Changes to a nanobody against a SWIM-type domain-containing protein

The starting design is a 118-residue nanobody that sits against a largely helical surface of a SWIM-type domain-containing protein from Ignisphaera aggregans, using CDR2, CDR3 and part of its framework. All structures and binding effects described here are computed, and none has been measured.

Target sequence: MEYLCREQILQKFTGYDKIEEALNSKRFIVIKCREFKFYVFKGLKRDYIVAPCRFCTCDDFVINYLSRKRENPCYHVVGFKIAEKVNKVVELEVDSKILAKIVEEIVYEGFSSTLRKLLKVHQP

Starting nanobody: EVQLQASGGGLVQPGGSLRLSCAASGIIVSNYFMSWYRQAPGKQREVVATIYIKGKKHYQDSVEGRFTISRDMAKNTVYLQMNSLKPEDTAVYFCNAEDLSDYNENYWGQGTQVTVSS

The two are predicted to dock like this:
Amino acid sequence: MEYLCREQILQKFTGYDKIEEALNSKRFIVIKCREFKFYVFKGLKRDYIVAPCRFCTCDDFVINYLSRKRENPCYHVVGFKIAEKVNKVVELEVDSKILAKIVEEIVYEGFSSTLRKLLKVHQP
Amino acid sequence: EVQLQASGGGLVQPGGSLRLSCAASGIIVSNYFMSWYRQAPGKQREVVATIYIKGKKHYQDSVEGRFTISRDMAKNTVYLQMNSLKPEDTAVYFCNAEDLSDYNENYWGQGTQVTVSS
């Protein structure tokens, strides 16, 4: 899988309004389980599993970038790199059973109610 | 050789102001995410402000509205204007240049001490 955080792509997405909104709305989530990190972009109605700089499960990435060969990936892929740089990632620590439930909800339902319950309790 | 020369630190009273400067050589500041970090004794280094390659600015919540990051392309220099300083702003401040690419060029300057006390 190609590494997508190349200089030209980073320049394209630097200051991008959707990334700025996502930073301010705390949509970049890192879920830690022991030594494992799991990256989720929290949408309004759907959540996306992200491998930063590698792939995203969102329709924009799968359909427009991969299938229709659009020049640039979705902003979610690059956005995690920027969010980490400016310390705007939301970090959660969970056990493996809770992580598995979140993943199941995202994969089968497109949306994790478990994730939202955790964010409501653990957000400052 | 890449060098980031930070200066402008000092001792200031609460409510005072300081302007930090980071003169860069060996890179062009507009090709990098330019950041100021700070590290207080016994604490981890933390990002305070970042100016993106295209000029968008981002701030740590505790300094937003008080600090302003900027750059001067002609002088290849990045600034941090720090206003309404508080004792909790006391730290060594570091200039950083990073491109965030797969190659990930990441350069650090020497620190400059900022002390806010009466």

Residues are numbered sequentially along each chain, not by an antibody scheme. Target Lys85 forms hydrogen bonds with binder Tyr37 and Asn96 and a salt bridge with binder Glu98. Next to it, target Val86 is covered by binder Val47, Thr50, Tyr52 and His58. In CDR3, Leu100 lies against target Lys81 and Lys85, and Asp102 meets target Tyr3. Each mutant is made from the template, meaning the best design so far, and compared with it. All changes are in the binder.

1. What does Phe33Lys/Tyr52Thr/Ile53Phe/Leu100His do to the starting design? The mutant is predicted to bind worse and is set aside. In the template, Tyr52 rests on target Thr14, Ile82 and Val86, Ile53 on target Gln11, and Leu100 on target Lys81 and Lys85, while Phe33 only grazes the surface. The mutant cannot be placed reliably. Lost nonpolar packing is a plausible cause, but no single change can be blamed.

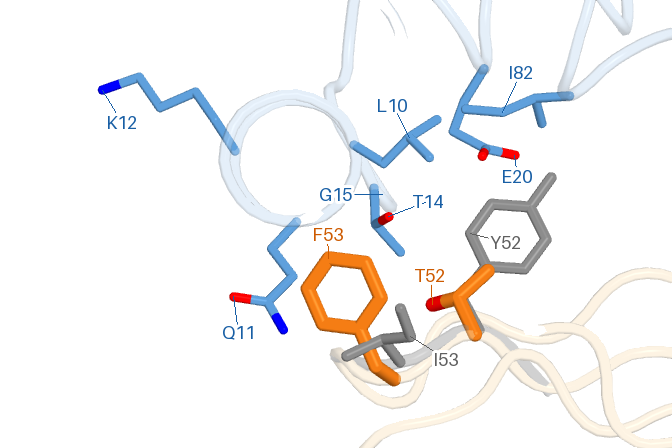
Tyr52Thr and Ile53Phe are laid onto the template's pose, with old side chains in gray, new ones in orange, and target residues including Gln11, Thr14 and Ile82 in blue. Dashes in these pictures mark polar contacts in a single prediction; the discussion ignores those that don't recur across predictions.

2. How does Asp102Gly, in CDR3, fare? This change is computed to be unfavorable and is dropped. The aspartate leans on target Tyr3, whereas the glycine mutant has no dependable position on the target. Glycine removes the side chain and loosens the backbone, and either effect could matter.

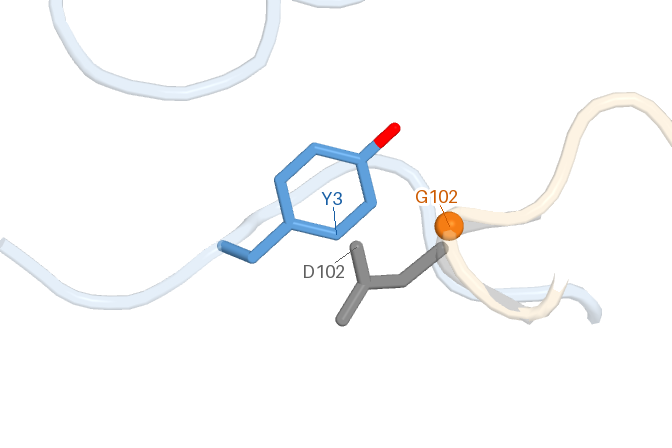
Asp102Gly is shown beside target Tyr3.

3. What about Asp102Trp at the same position? Predicted binding is about the same, so the template stays. Tryptophan lies against target Tyr3, as aspartate does. Together with the glycine result, this suggests that having a side chain here matters more than having a negative charge.

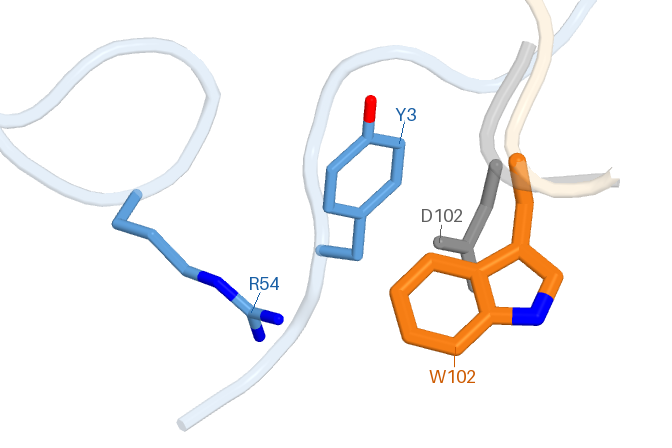
Asp102Trp is shown with target Tyr3 and Arg54.

4. What follows from Tyr52Pro/Ile53Ser/Asp99Pro/Ser101Phe? The set is predicted to destabilize the complex and is not kept. It replaces the CDR2 side chains that cover target Gln11, Thr14, Ile82 and Val86, along with CDR3 residues that only brush the area around target Leu10. No clear binding arrangement emerges. The smaller CDR2 residues may give up packing and the prolines may distort the loops, but these effects cannot be separated.

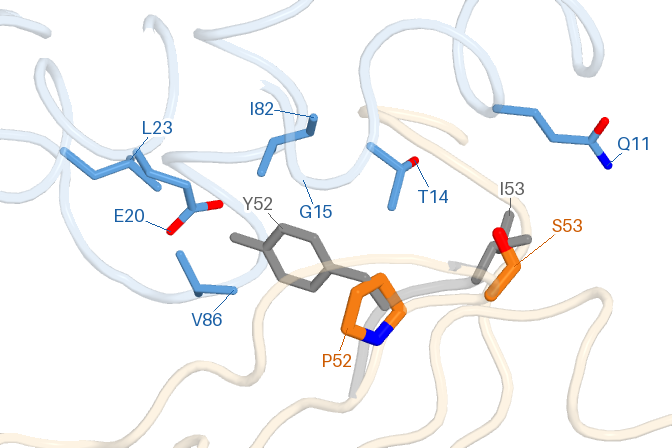
Tyr52Pro and Ile53Ser are overlaid on the template's pose near target Gln11, Thr14, Ile82 and Val86.

5. How does Phe33Ser/Ser35Ile/Tyr52Asp/Ser101Ala compare with the template? It is predicted to bind worse, and the starting design remains in place. Binder Phe33 and Ser35 lie just within reach of target Lys85, and binder Ser101 makes only glancing contact, so Tyr52 is the one firmly packed residue replaced. The mutant's contacts are uncertain. A carboxylate would probably suit target Ile82 and Val86 poorly, although the other changes may contribute.

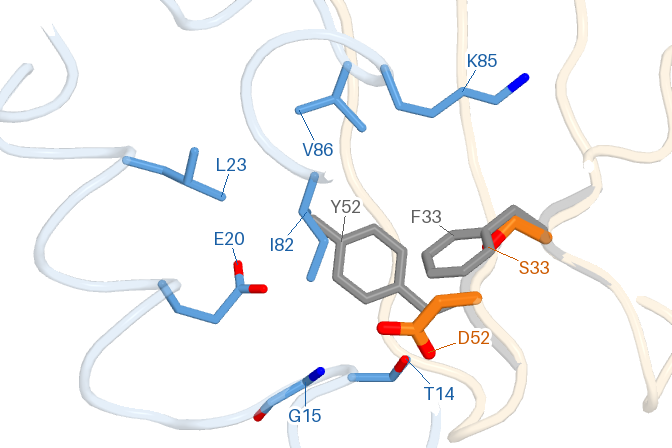
Tyr52Asp and Phe33Ser are overlaid on the template's pose near target Thr14, Ile82, Lys85 and Val86.

6. What is the effect of Ser35Asp, in CDR1? It is computed to be unfavorable and is discarded. The serine makes marginal contact with target Lys85, so an acid might seem a natural partner, yet the mutant finds no convincing fit. That lysine already pairs with binder Glu98, and another carboxylate may crowd or repel its existing partners.

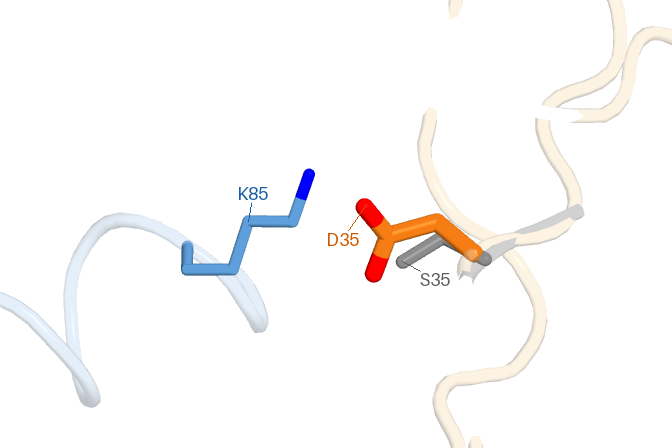
Ser35Asp is overlaid on the template's pose beside target Lys85.

7. What happens with Tyr52Phe, in CDR2? The mutant is predicted to bind better and becomes the template. The ring still covers target Thr14, Ile82 and Val86, and this largely nonpolar patch may prefer it without the hydroxyl. Elsewhere, binder Tyr59 gains a backbone hydrogen bond to target Lys88, and binder Ser101 settles against target Glu7, which suggests a small adjustment in how the nanobody sits.

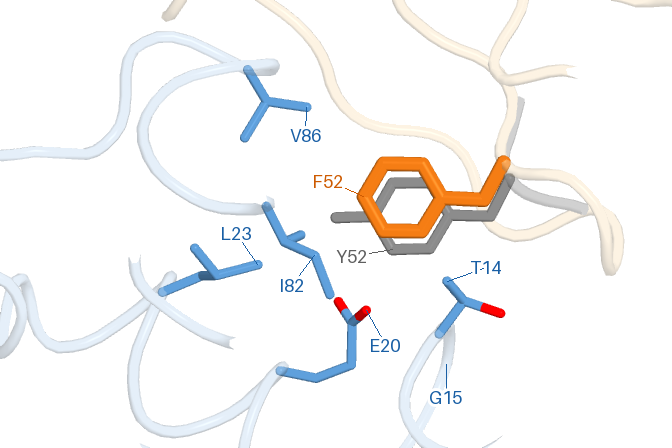
Tyr52Phe is shown among target Thr14, Leu23, Ile82 and Val86.

8. How does the new template respond to Ser35Asn? The change is predicted to destabilize the complex greatly, so serine stays. In place of the serine's light contact with target Lys85, there is no reliable bound structure to inspect. Asparagine is neutral and close to aspartate in size, which points to limited room more than to charge alone.

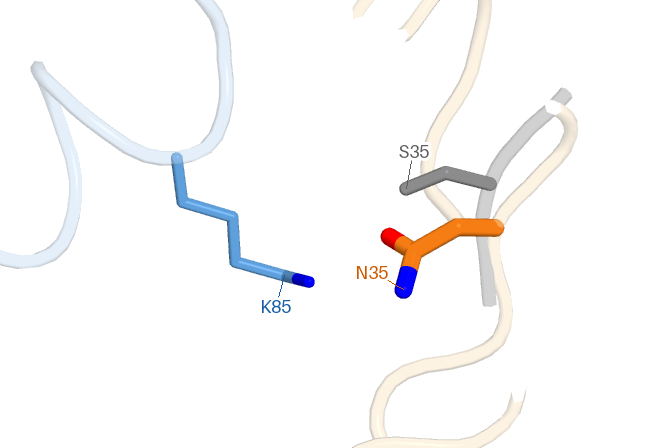
Ser35Asn is shown next to target Lys85.

9. And what does Ser35Gln do? This mutant is predicted to bind far worse and is also dropped. Glutamine is longer and more flexible than asparagine, but it too leaves the nanobody without a well-defined position. Where serine only just reaches target Lys85, a larger side chain probably disturbs the bonds around that lysine.

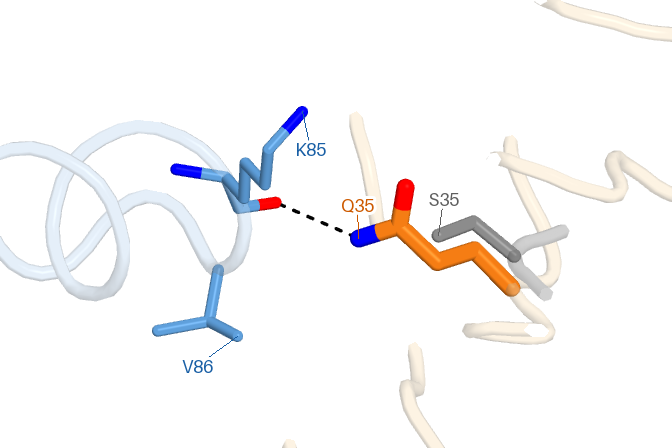
Ser35Gln is shown with target Lys85 and Val86.

10. What comes of Asn31Thr/Lys57Thr/Ser101Thr/Asp102Tyr? The combination is computed to be favorable, and all four changes enter the template. Binder positions 31 and 57 have no lasting target contact before or after. Thr101 keeps the packing on target Glu7 and Tyr102 that on target Tyr3, while binder Ile53 recovers the contact with target Gln11 seen in the starting design. The added methyl group and aromatic ring may improve the fit of CDR3, but the contacts do not single out a cause.

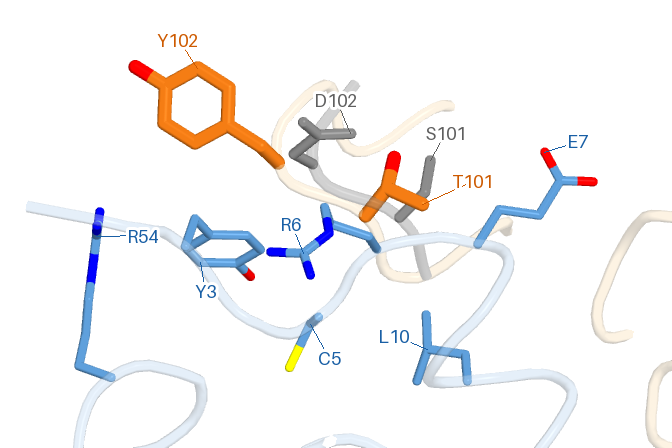
Ser101Thr and Asp102Tyr are shown with target Tyr3, Arg6, Glu7 and Leu10.

11. Where does Asp99Met, in CDR3, leave the design? The change is computed to be roughly neutral and is not adopted. Aspartate skims target Leu10, and methionine skims target Glu7 and Leu10. Binder Thr101 picks up a contact with target Arg6, with no clear benefit. Position 99 seems too peripheral for a nonpolar side chain to bury much surface.

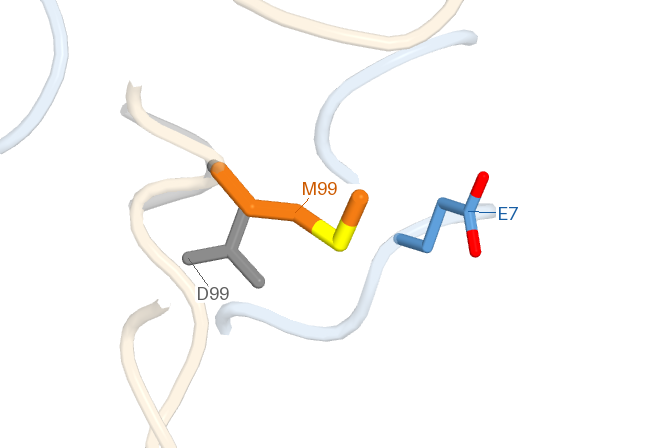
Asp99Met is shown near target Glu7.

12. What happens when Phe52Tyr restores the original residue? The mutant is predicted to bind worse, so phenylalanine is retained. Both rings lie on target Thr14, Ile82 and Val86, but with tyrosine, binder Lys54 loses its hydrogen bond to the backbone of target Gln11. The predicted preference for phenylalanine thus holds in two backgrounds, supporting the idea that the hydroxyl is a liability here.

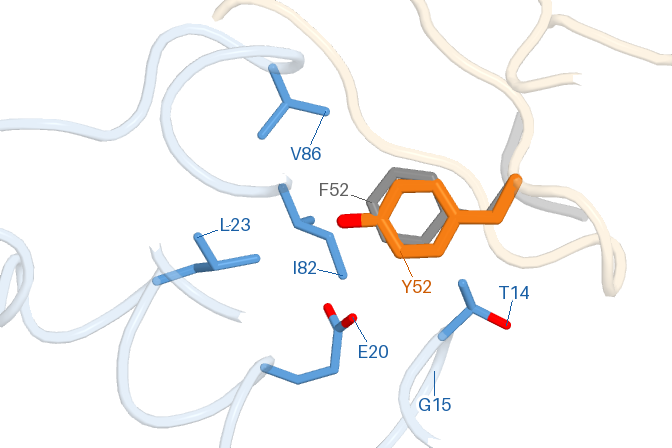
Phe52Tyr is shown among target Thr14, Leu23, Ile82 and Val86.

13. How does His58Asn, in CDR2, turn out? It is predicted to stabilize the complex greatly and is carried forward. Histidine hydrogen-bonds to target Glu20 and touches target Leu23 and Val86. Asparagine keeps the Val86 contact and bonds to target Lys88 instead. Binder Phe33 now rests on target Ile82, and binder Lys56 gains packing and a salt bridge with target Asp17. The hydrogen bond from binder Lys54 to the target Gln11 backbone disappears, as does the salt bridge from binder Asp61 to target Lys88. The smaller amide may allow a fit that more than repays those losses.

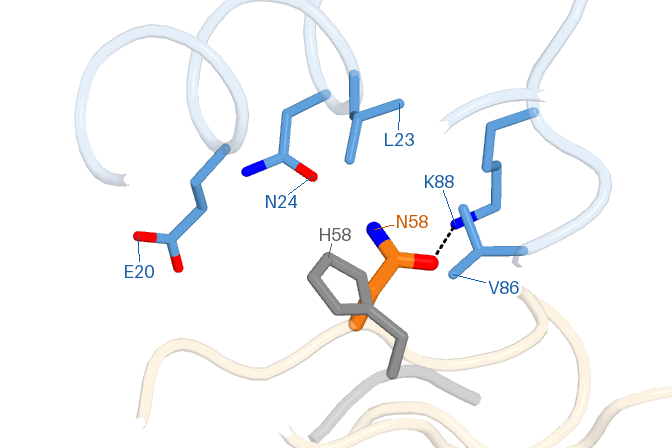
His58Asn is shown with target Glu20, Leu23, Val86 and Lys88.

14. What does Phe33Trp/Phe52Leu/Glu98Asp/Asp99Met do to this template? The set is computed to be strongly unfavorable and is rejected. In the template, Phe33 and Phe52 both now press on target Tyr16 and Ile82, Phe52 also reaches target Leu23, and Glu98 pairs with target Lys85. The mutant's placement is unresolved. Since Asp99Met alone is about neutral in an earlier template, the resized nonpolar side chains or the shortened acid are likelier causes.

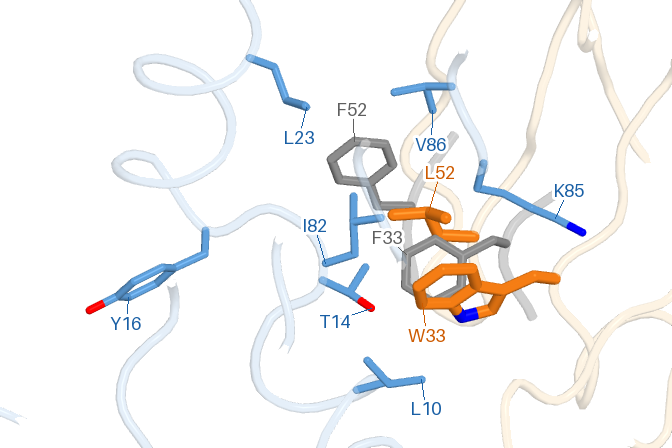
Phe33Trp and Phe52Leu are shown with target Tyr16, Leu23, Ile82 and Lys85.

15. How does Ser35Asp behave in the current background? The mutant is predicted to bind far worse, and the template is unchanged. Serine still sits at the edge of target Lys85, and aspartate again yields no trustworthy bound arrangement. The changes adopted elsewhere have apparently made no extra room at this position.

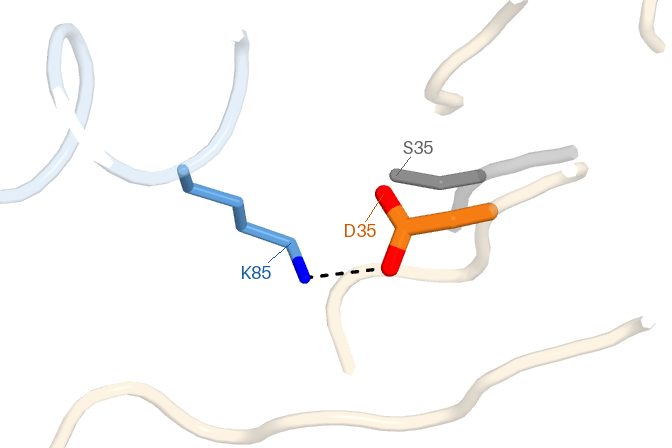
Ser35Asp is shown beside target Lys85.

16. What is the result of Thr50Trp, in CDR2? This change is predicted to destabilize the complex severely and is left behind. Threonine fits against target Val86, while the tryptophan mutant cannot be positioned with any certainty. Binder Val47 and Asn58 also touch that valine, so a bulky indole probably has nowhere to go.

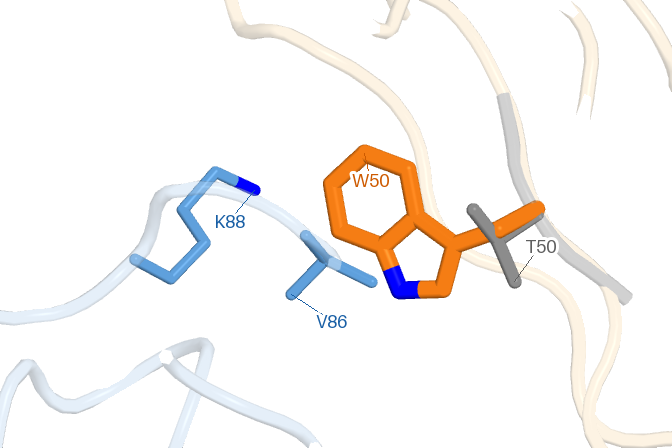
Thr50Trp is overlaid on the template's pose near target Val86 and Lys88.

17. How does Val29Ile/Ile53Pro/Glu98Asp/Glu105Tyr fare? It is predicted to bind worse and does not replace the template. Binder positions 29 and 105 make no persistent target contact in either design. Ile53 lies on target Leu10 and Gln11, whereas proline meets target Gln11 and Thr14. Asp98 preserves the glutamate's packing and salt bridge with target Lys85. Losing the nonpolar contact with target Leu10 may be the cost, though no change is isolated.

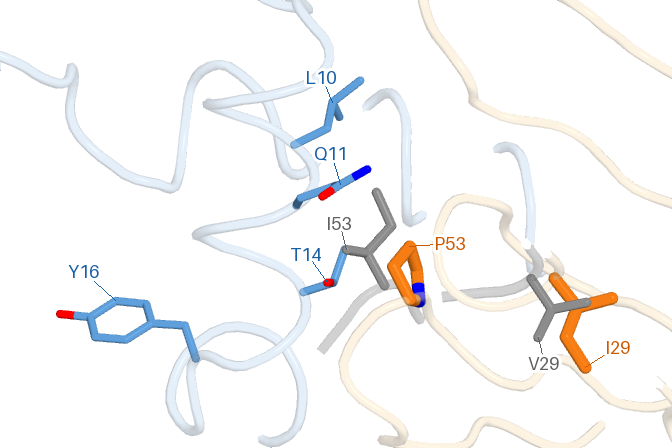
Ile53Pro and Val29Ile are shown with target Leu10, Gln11, Thr14 and Tyr16.

18. What does Ile53Asp do on its own? It is computed to be highly unfavorable, so isoleucine stays. Aspartate trades the packing on target Leu10 and Gln11 for a hydrogen bond to target Tyr16, and binder Lys56 stops packing against target Asp17. The new bond probably cannot pay for the lost nonpolar contact and for drawing a charge partly out of water.

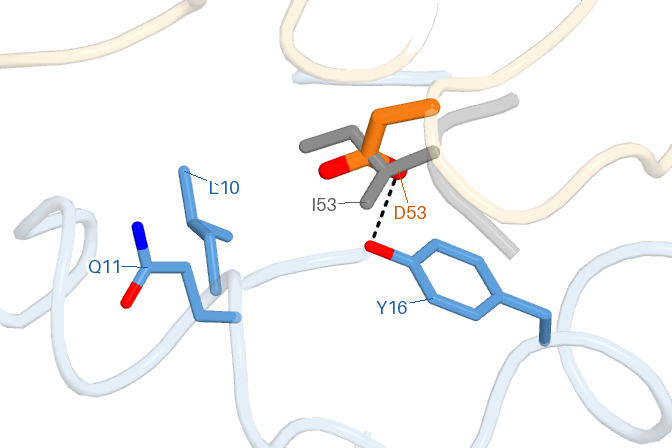
Ile53Asp is shown with target Leu10, Gln11 and Tyr16.

The best design overall is mutant 13, which carries Asn31Thr/Tyr52Phe/Lys57Thr/His58Asn/Ser101Thr/Asp102Tyr. It is predicted to bind far better than the starting design, and its interface is modelled with confidence.

Final nanobody: EVQLQASGGGLVQPGGSLRLSCAASGIIVSTYFMSWYRQAPGKQREVVATIFIKGKTNYQDSVEGRFTISRDMAKNTVYLQMNSLKPEDTAVYFCNAEDLTYYNENYWGQGTQVTVSS

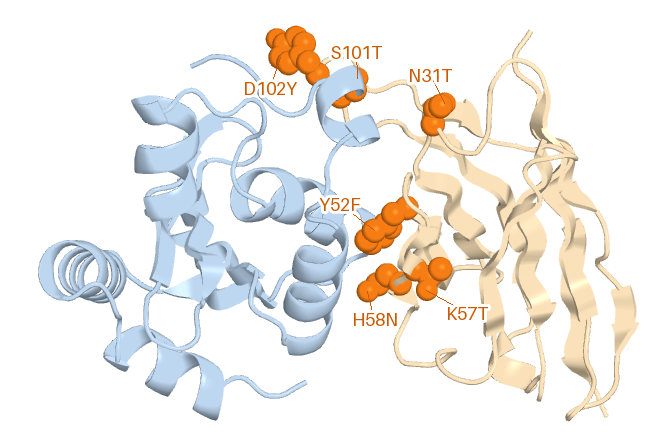
The whole final complex is shown with the target in pale blue, the binder in pale orange, and side chains that differ from the start as orange spheres.

The predictions favor a binder that covers the target's nonpolar surface and supplies polar partners around it. Binder Phe33 and Phe52 cover target Tyr16 and Ile82, with phenylalanine preferred to tyrosine at 52. Binder position 53 suits a nonpolar side chain such as isoleucine against target Leu10 and Gln11. Target Val86 takes compact neighbors, namely binder Val47, Thr50 and Asn58, the last of which also hydrogen-bonds to target Lys88.

Among the charged contacts, target Lys85 is held by binder Tyr37, Asn96 and Glu98, with Leu100 packed alongside, and binder Lys56 pairs with target Asp17 and Glu20. These residues are never changed singly, so their importance is inferred from the modelled structure. At the edge, binder Thr101 meets target Arg6 and Glu7, and binder position 102 accepts acidic or aromatic side chains against target Tyr3.

The predictions disfavor enlarging binder Ser35, putting a bulky ring at 50, placing an acid at 53 or reducing 102 to glycine. Combinations that remove the aromatic ring at 52 are also consistently predicted to bind worse.